# A minibinder against a bacterial DUF3303 domain-containing protein

The target is a bacterial DUF3303 domain-containing protein.

Target sequence: MASYLMIWDINDAFVPVDPKERGEAYNMLLAMVKNDMEKGLTRAWGTFIGERTGYCLVEGTELEIMNLVQQYTPYVNFETHACASVEQAQEMVNALIGS

Starting binder: SLTELDVELIKYLLRLADRIEEEGDDEAAALVDEIRDYLERFVETQDDDYLEEARRLAREIARDNPDNPEVRKYAKGLVHFISVMLRNRRERRQ

A model of the two together, with the target as the first chain:
């Protein structure tokens, strides 16, 4: 189980021009985000103010991350960054310093 | 039982059905009427077989409308979001 910082952006090809239709689509996507948070997969989520981009922090296996991305495809694109904890970074630093 | 996500998914599926009826021909309209009926039966019974049937009809609409990109887009949306619903329901049972 690992932590992933994911940068999401709305796929322009699937953004409805009509504001009501767009709101309905976004509402559906938000309902999916809330469900991911309720089941503990998504630990944090936010939108960048005034943009169609944002972030989420997700904890899971590689397969769980891949499956999450597919549930949002093709409506949302993801840039995924596997993250190490401060404890893992300390382990690497300790190995550099020596035993 | 129906989760909040299930309710929001069903609402959105009905909006996609409305778009197909608006943009499609009489055959597409008849199929979305059947899809609406299957969704209603799903709400009443919570039997996932009705979702499977609705998805089958949505795939048929996508296949039957090769020259109507808007209808195909909305039909593929139906397929996608029904699949999301079915996956989430299967995960809850595990």
């Amino acid at each position: 189980m690992a932590s992933y910082l994911m940068i999401w952006d709305i796929n322009d090809a699937f953004v409805p021009v009509d504001p009501k239709e767009r709101g309905e689509a976004y509402n559906m996507l938000l309902a999916m985000v809330k469900n991911d948070m309720e089941k503990g997969l998504t630990r944090a989520w936010g939108t960048f103010i005034g943009e169609r981009t944002g972030y989420c922090l997700v904890e899971g296996t590689e397969l769980e991350i891949m499956n999450l991305v597919q549930q949002y495809t093709p409506y949302v694109n993801f840039e995924t960054h596997a993250c190490a904890s401060v404890e893992q970074a300390q382990e690497m630093v300790n190995a550099l310093i020596g035993s | 039982s129906l989760t909040e996500l299930d309710v929001e998914l069903i609402k959105y599926l009905l909006r996609l059905a409305d778009r197909i009826e608006e943009e499609g021909d009489d055959e597409a309209a008849a199929l979305v009427d059947e899809i609406r009926d299957y969704l209603e039966r799903f709400v009443e019974t919570q039997d996932d077989d009705y979702l499977e049937e609705a998805r089958r009809l949505a795939r048929e609409i996508a296949r039957d409308n090769p020259d109507n990109p808007e209808v195909r887009k909305y039909a593929k949306g139906l397929v996608h979001f029904i699949s999301v619903m079915l996956r989430n329901r299967r995960e809850r049972r595990q």

Every structure here is computed, and every gain, loss or tie is an estimate rather than a measurement.

## The surface around target M28

The first candidate carries E8R/E91W. In the parent, here the starting binder, E8 on helix 1 hydrogen-bonds to target N27 and rests against A31, while E91 on helix 4 forms a salt bridge with target K39. Predicted binding is much weaker, and the complex cannot be modelled reliably. Crowding by arginine or loss of the salt bridge could be responsible.

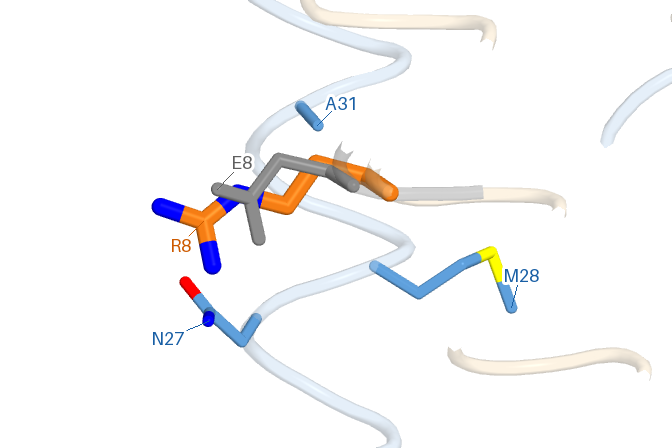
E8R beside target N27, M28 and A31, with the old side chain in gray, the new one in orange and target residues in blue. Each close-up shows one of several predicted models, with close polar atoms joined by dashes; the text counts only contacts that most of the models share.

E8L/L9V replaces the same glutamate and its neighbor, a leucine lying against target M28. It scores far below the parent, with no dependable binding arrangement. Leucine cannot keep the hydrogen bond to N27, and β-branched valine is less suited to a helix, but their effects cannot be separated.

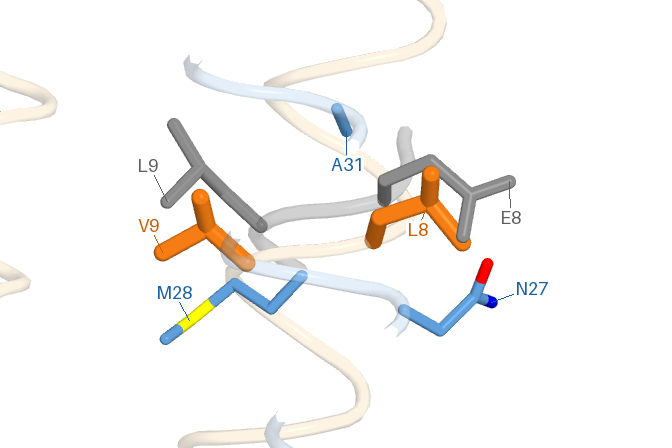
E8L/L9V with target N27, M28 and A31.

E8L/F81L pairs that mutation at position 8 with one on helix 4, where F81 contacts target M28, M32 and Y75. The predicted effect is strongly negative, and the binder's placement is again uncertain. Leucine may cover this hydrophobic patch less fully than a ring does, although E8L alone could account for the result.

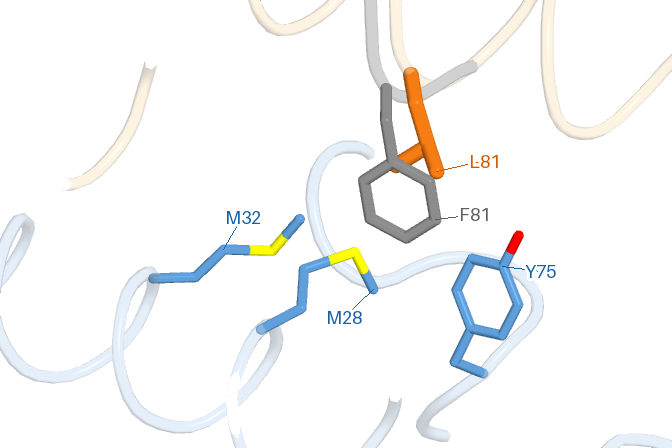
F81L with target M28, M32 and Y75.

## Target Y75 and the acidic patch at E21

G77A adds a methyl group to helix 4, where the glycine only grazes target Y75. The modelled interaction gets stronger, and this candidate becomes the parent. A77 also makes only marginal contact, so the benefit may come from alanine's greater preference for a helix.

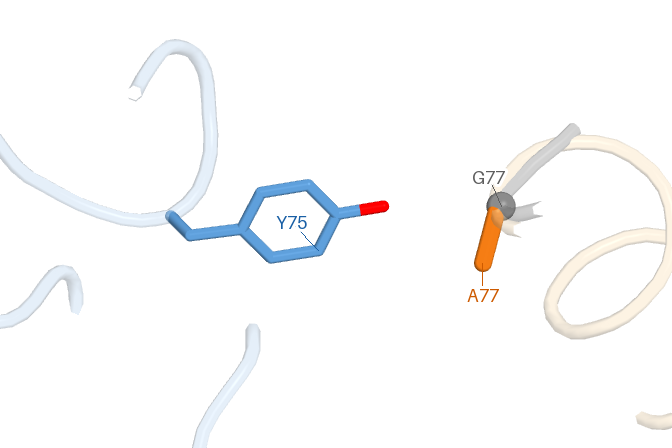
G77A beside target Y75.

E8A/Y74R removes the glutamate that meets target N27 and A31, along with a tyrosine that lies against target E21 and hydrogen-bonds to it. It scores above the parent, and both mutations are carried forward. A8 lightly brushes N27, M28 and A31, while R74 forms a salt bridge with E21. Elsewhere, binder R15 reaches K20 and E21, binder K73 hydrogen-bonds to the backbone of A13, and binder R19 loses a salt bridge with E24.

The new charge pair may contribute, as may the smaller side chain. The hydrogen bond to N27 appears dispensable, which suggests that any harm from arginine or leucine at position 8 comes from bulk.

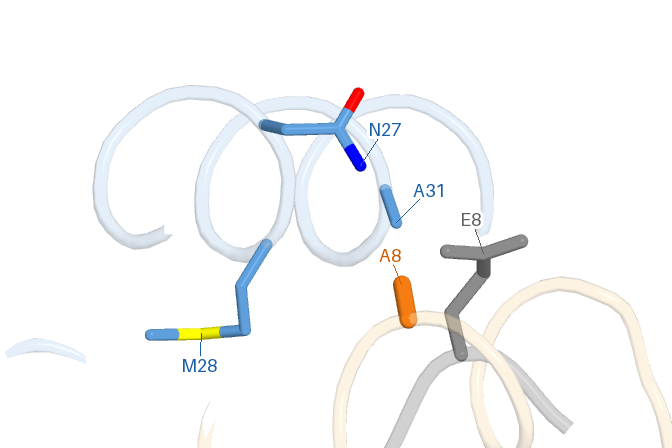
E8A with target N27, M28 and A31.

R19V/K73A takes away two positive charges: R19 pairs with target E21, and K73 touches F14 and bonds to the A13 backbone. Predicted binding is about the same, and the parent is retained. V19 scarcely reaches E21, and A73 has no lasting contact. These interactions may be worth little, perhaps because R74 already supplies a partner for E21.

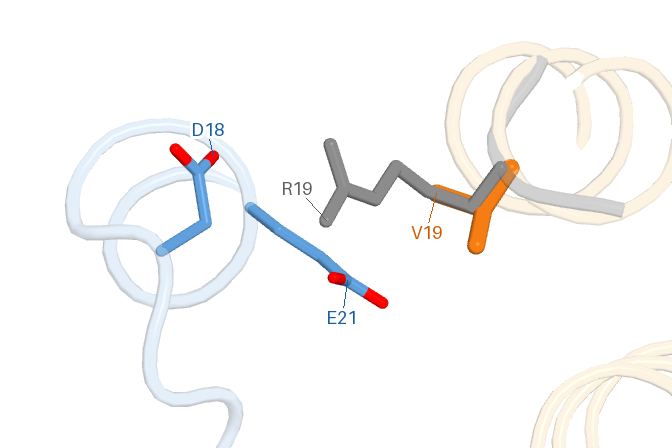
R19V near target D18 and E21.

## The target-facing side of helix 1

L9G/K11S shortens a leucine resting on target M28 and a lysine that just reaches E24. The modelled interaction gets much stronger, making this the new parent. G9 and S11 have only faint contact with those same residues, but binder L5 and A8 now settle against M28. L5 leaves N35, and binder E4 exchanges an unfavorable approach to target E38 for a salt bridge with K34.

Removing the leucine plausibly lets helix 1 sit more snugly around M28, outweighing glycine's usual cost in a helix. K11S may share the credit.

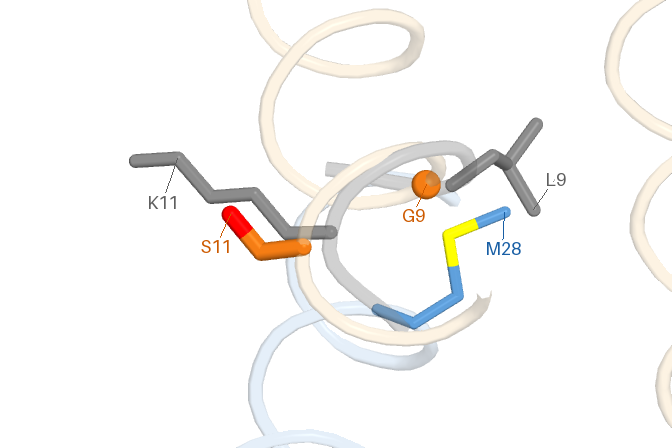
L9G/K11S, shown with target M28.

Y12F removes the hydroxyl from a ring lying across target E24, A25 and M28. The predicted effect is neutral, and the mutation is not adopted. F12 keeps the same contacts, suggesting that the ring does the work.

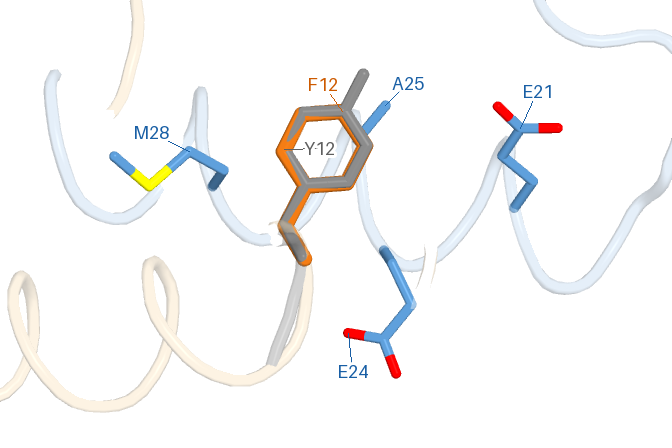
Y12F with target E21, E24, A25 and M28.

L16N puts a polar amide in place of a leucine on the fringe of target E21. It is predicted to be harmful and is set aside. N16 has no persistent target contact, binder R15 no longer lies against E24, and binder F81 loses touch with L29. The leucine may support neighboring side chains more than it engages the target itself.

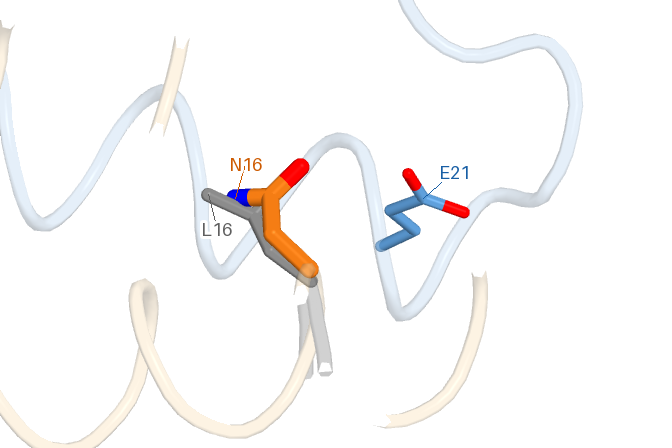
L16N near target E21.

## The aromatic contacts and their neighbors

F81V/E91Q changes the ring that now touches target M28, L29, M32 and Y75, and the glutamate paired with target K39. This candidate scores below the parent. V81 reaches only M28, and neutral Q91 has just a passing contact with K39. Lost hydrophobic coverage and the missing charge pair are both plausible causes.

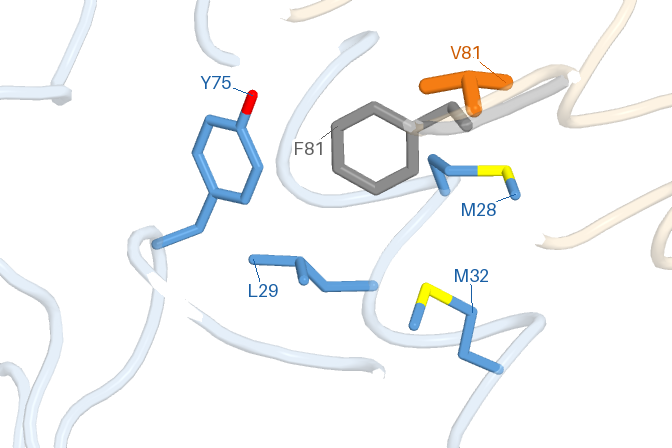
F81V with target M28, L29, M32 and Y75.

Y12R exchanges the ring over target E24, A25 and M28 for a flexible, charged side chain. Predicted binding is far weaker, and no trustworthy complex emerges. Although acidic residues are nearby, A25 and M28 offer a nonpolar surface that probably suits tyrosine or phenylalanine better.

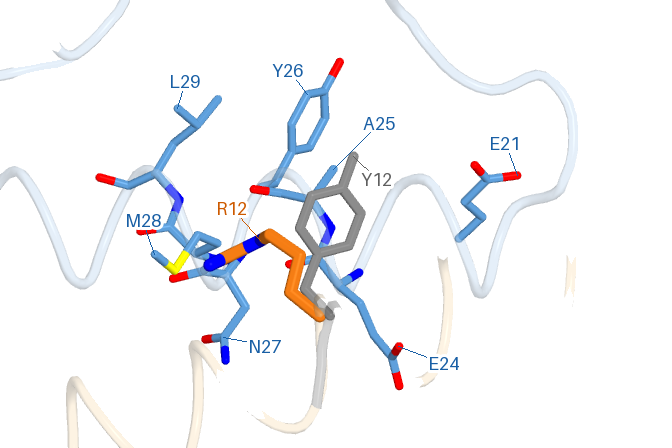
Y12R, laid onto the parent's pose, among target residues including E21, E24, A25 and M28.

Y12F/S83G again removes the hydroxyl from that ring, and also changes a helix 4 serine with no regular target contact. It scores level with the parent, which stays in place. F12 preserves the ring's contacts, and G83 makes none that last. Binder R15 loses its salt bridge with E24, apparently at little cost.

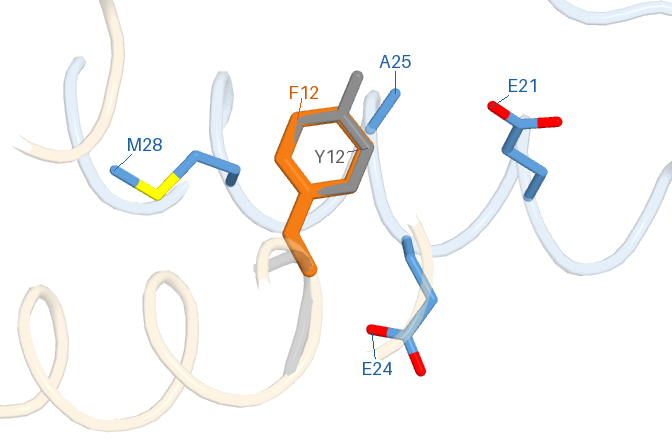
Y12F beside target E21, E24, A25 and M28.

L16K/K73W alters the leucine near target E21 and the lysine lying against target F14. The modelled interaction gets weaker. K16 gains a salt bridge with E21 and W73 keeps contact with F14, while binder R15 loses its bridge to E24. As with L16N, removing a supporting hydrophobic residue may be the cost, though the tryptophan could also contribute.

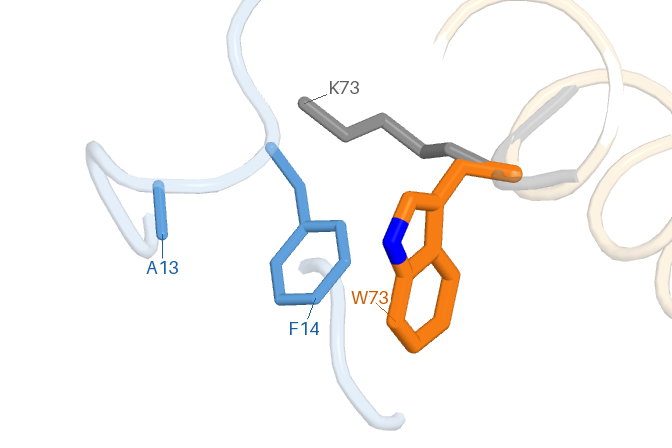
K73W with target A13 and F14.

A77L enlarges the alanine that sits just within reach of target Y75. The predicted effect is negative, so alanine stays. L77 makes fuller contact with Y75, yet may crowd a space that fits only a methyl group. More contact need not mean a better fit.

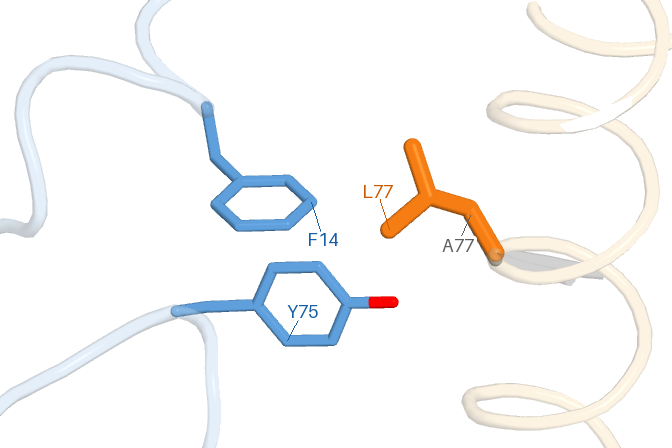
A77L with target F14 and Y75.

## Helix 2

Y38N replaces a binder tyrosine that has no sustained contact with the target. It is predicted to be harmless but brings no gain, and is not kept. N38 is likewise out of contact. Binder R87 newly touches target N67, with no evident benefit.

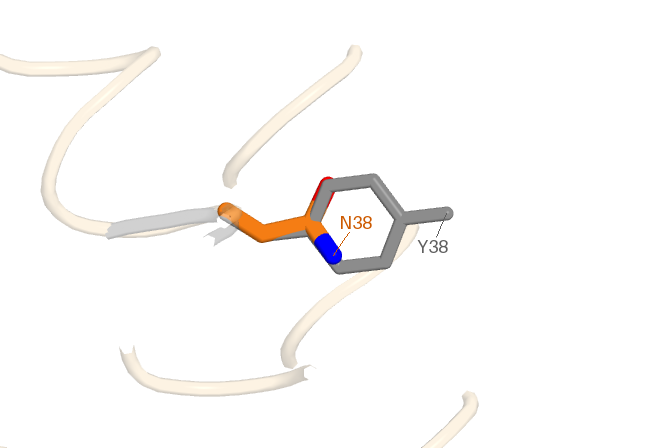
Y38N, with no target residue close enough to draw.

E34Q neutralizes a glutamate on the same helix, also away from the target. Predicted binding is essentially unchanged, as is the choice of parent. Q34 gains no contact, so this charge seems to matter little for recognition.

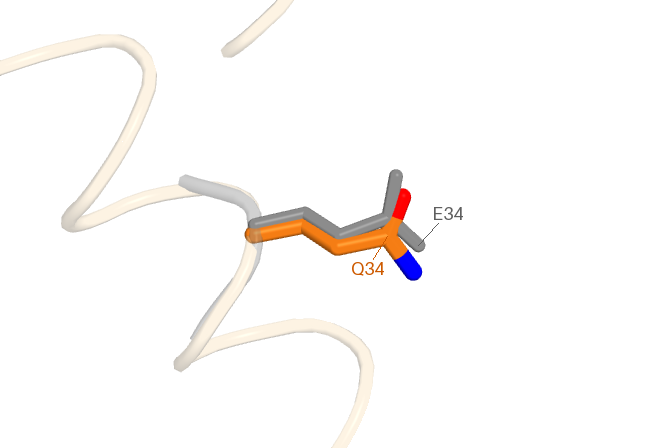
E34Q, with no target residue near enough to show.

## Where helices 1 and 4 meet the target

G9L/R74Y restores the starting residues in place of the glycine skimming target M28 and the arginine paired with E21. It scores far below the parent. L9 contacts M28 again, while binder L5 and A8 lose it and the bridge from binder E4 to K34 disappears. Y74 only brushes E21.

Binder L5, R19 and V84 gain contacts with N35, E21 and Q71, respectively, but these evidently do not compensate. The pattern fits the idea that leucine holds helix 1 in a poorer position, though losing R74 may matter too.

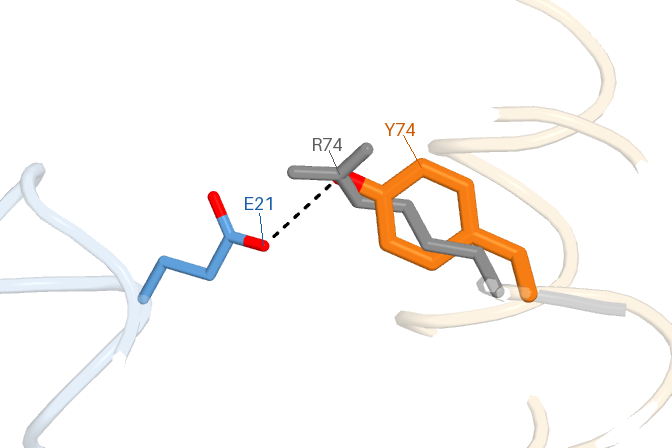
R74Y beside target E21.

G9R/H80N changes that glycine and a histidine that lies against target Q71 and Y75 and hydrogen-bonds to the Q71 backbone. The pair is predicted to be very harmful, and the modelled complex is unreliable. Arginine may not fit beside M28, and asparagine may be unable to replace the histidine ring; either could be enough.

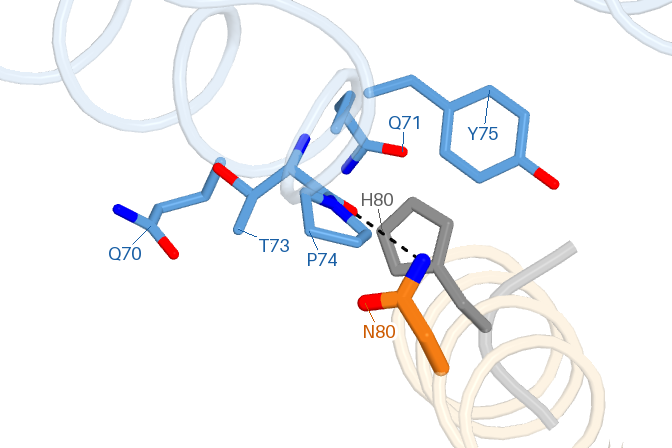
H80N with target Q70, Q71, T73, P74 and Y75.

## What the target asks of a binder

The best design carries E8A/L9G/K11S/Y74R/G77A. It scores far above the starting binder, and its interface is predicted with confidence.

Final binder: SLTELDVAGISYLLRLADRIEEEGDDEAAALVDEIRDYLERFVETQDDDYLEEARRLAREIARDNPDNPEVRKRAKALVHFISVMLRNRRERRQ

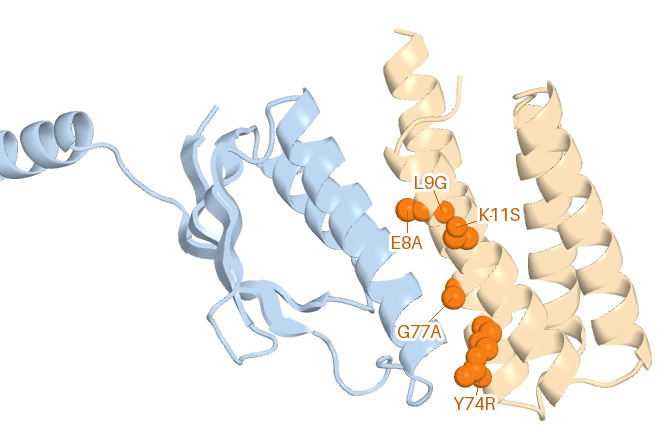
The final complex, with the target in pale blue, the binder in pale orange and side chains that differ from the start as orange spheres.

The predictions favor a close hydrophobic fit around target M28 and M32. Binder L5, F81 and V84 cover this surface, with F81 extending to L29 and Y75. Position 12 wants an aromatic ring, either tyrosine or phenylalanine. Small residues are favored at positions 8 and 9, though these were only changed together with other sites. Alanine suits position 77, and leucine at 16 seems to provide support.

Around this center, the best model pairs binder R74 with target E21, E4 with K34, and E91 with K39. Binder H80 hydrogen-bonds to the Q71 backbone, and N88 to N35. The bridges from R15 and R19 appear more expendable, and positions 34, 38 and 83 tolerate the substitutions tried.

The predictions argue against bulk at 8, 9 and 77, arginine at 12, and polar or charged residues at 16. They also suggest keeping H80, F81 and E91, although each was replaced only alongside another mutation.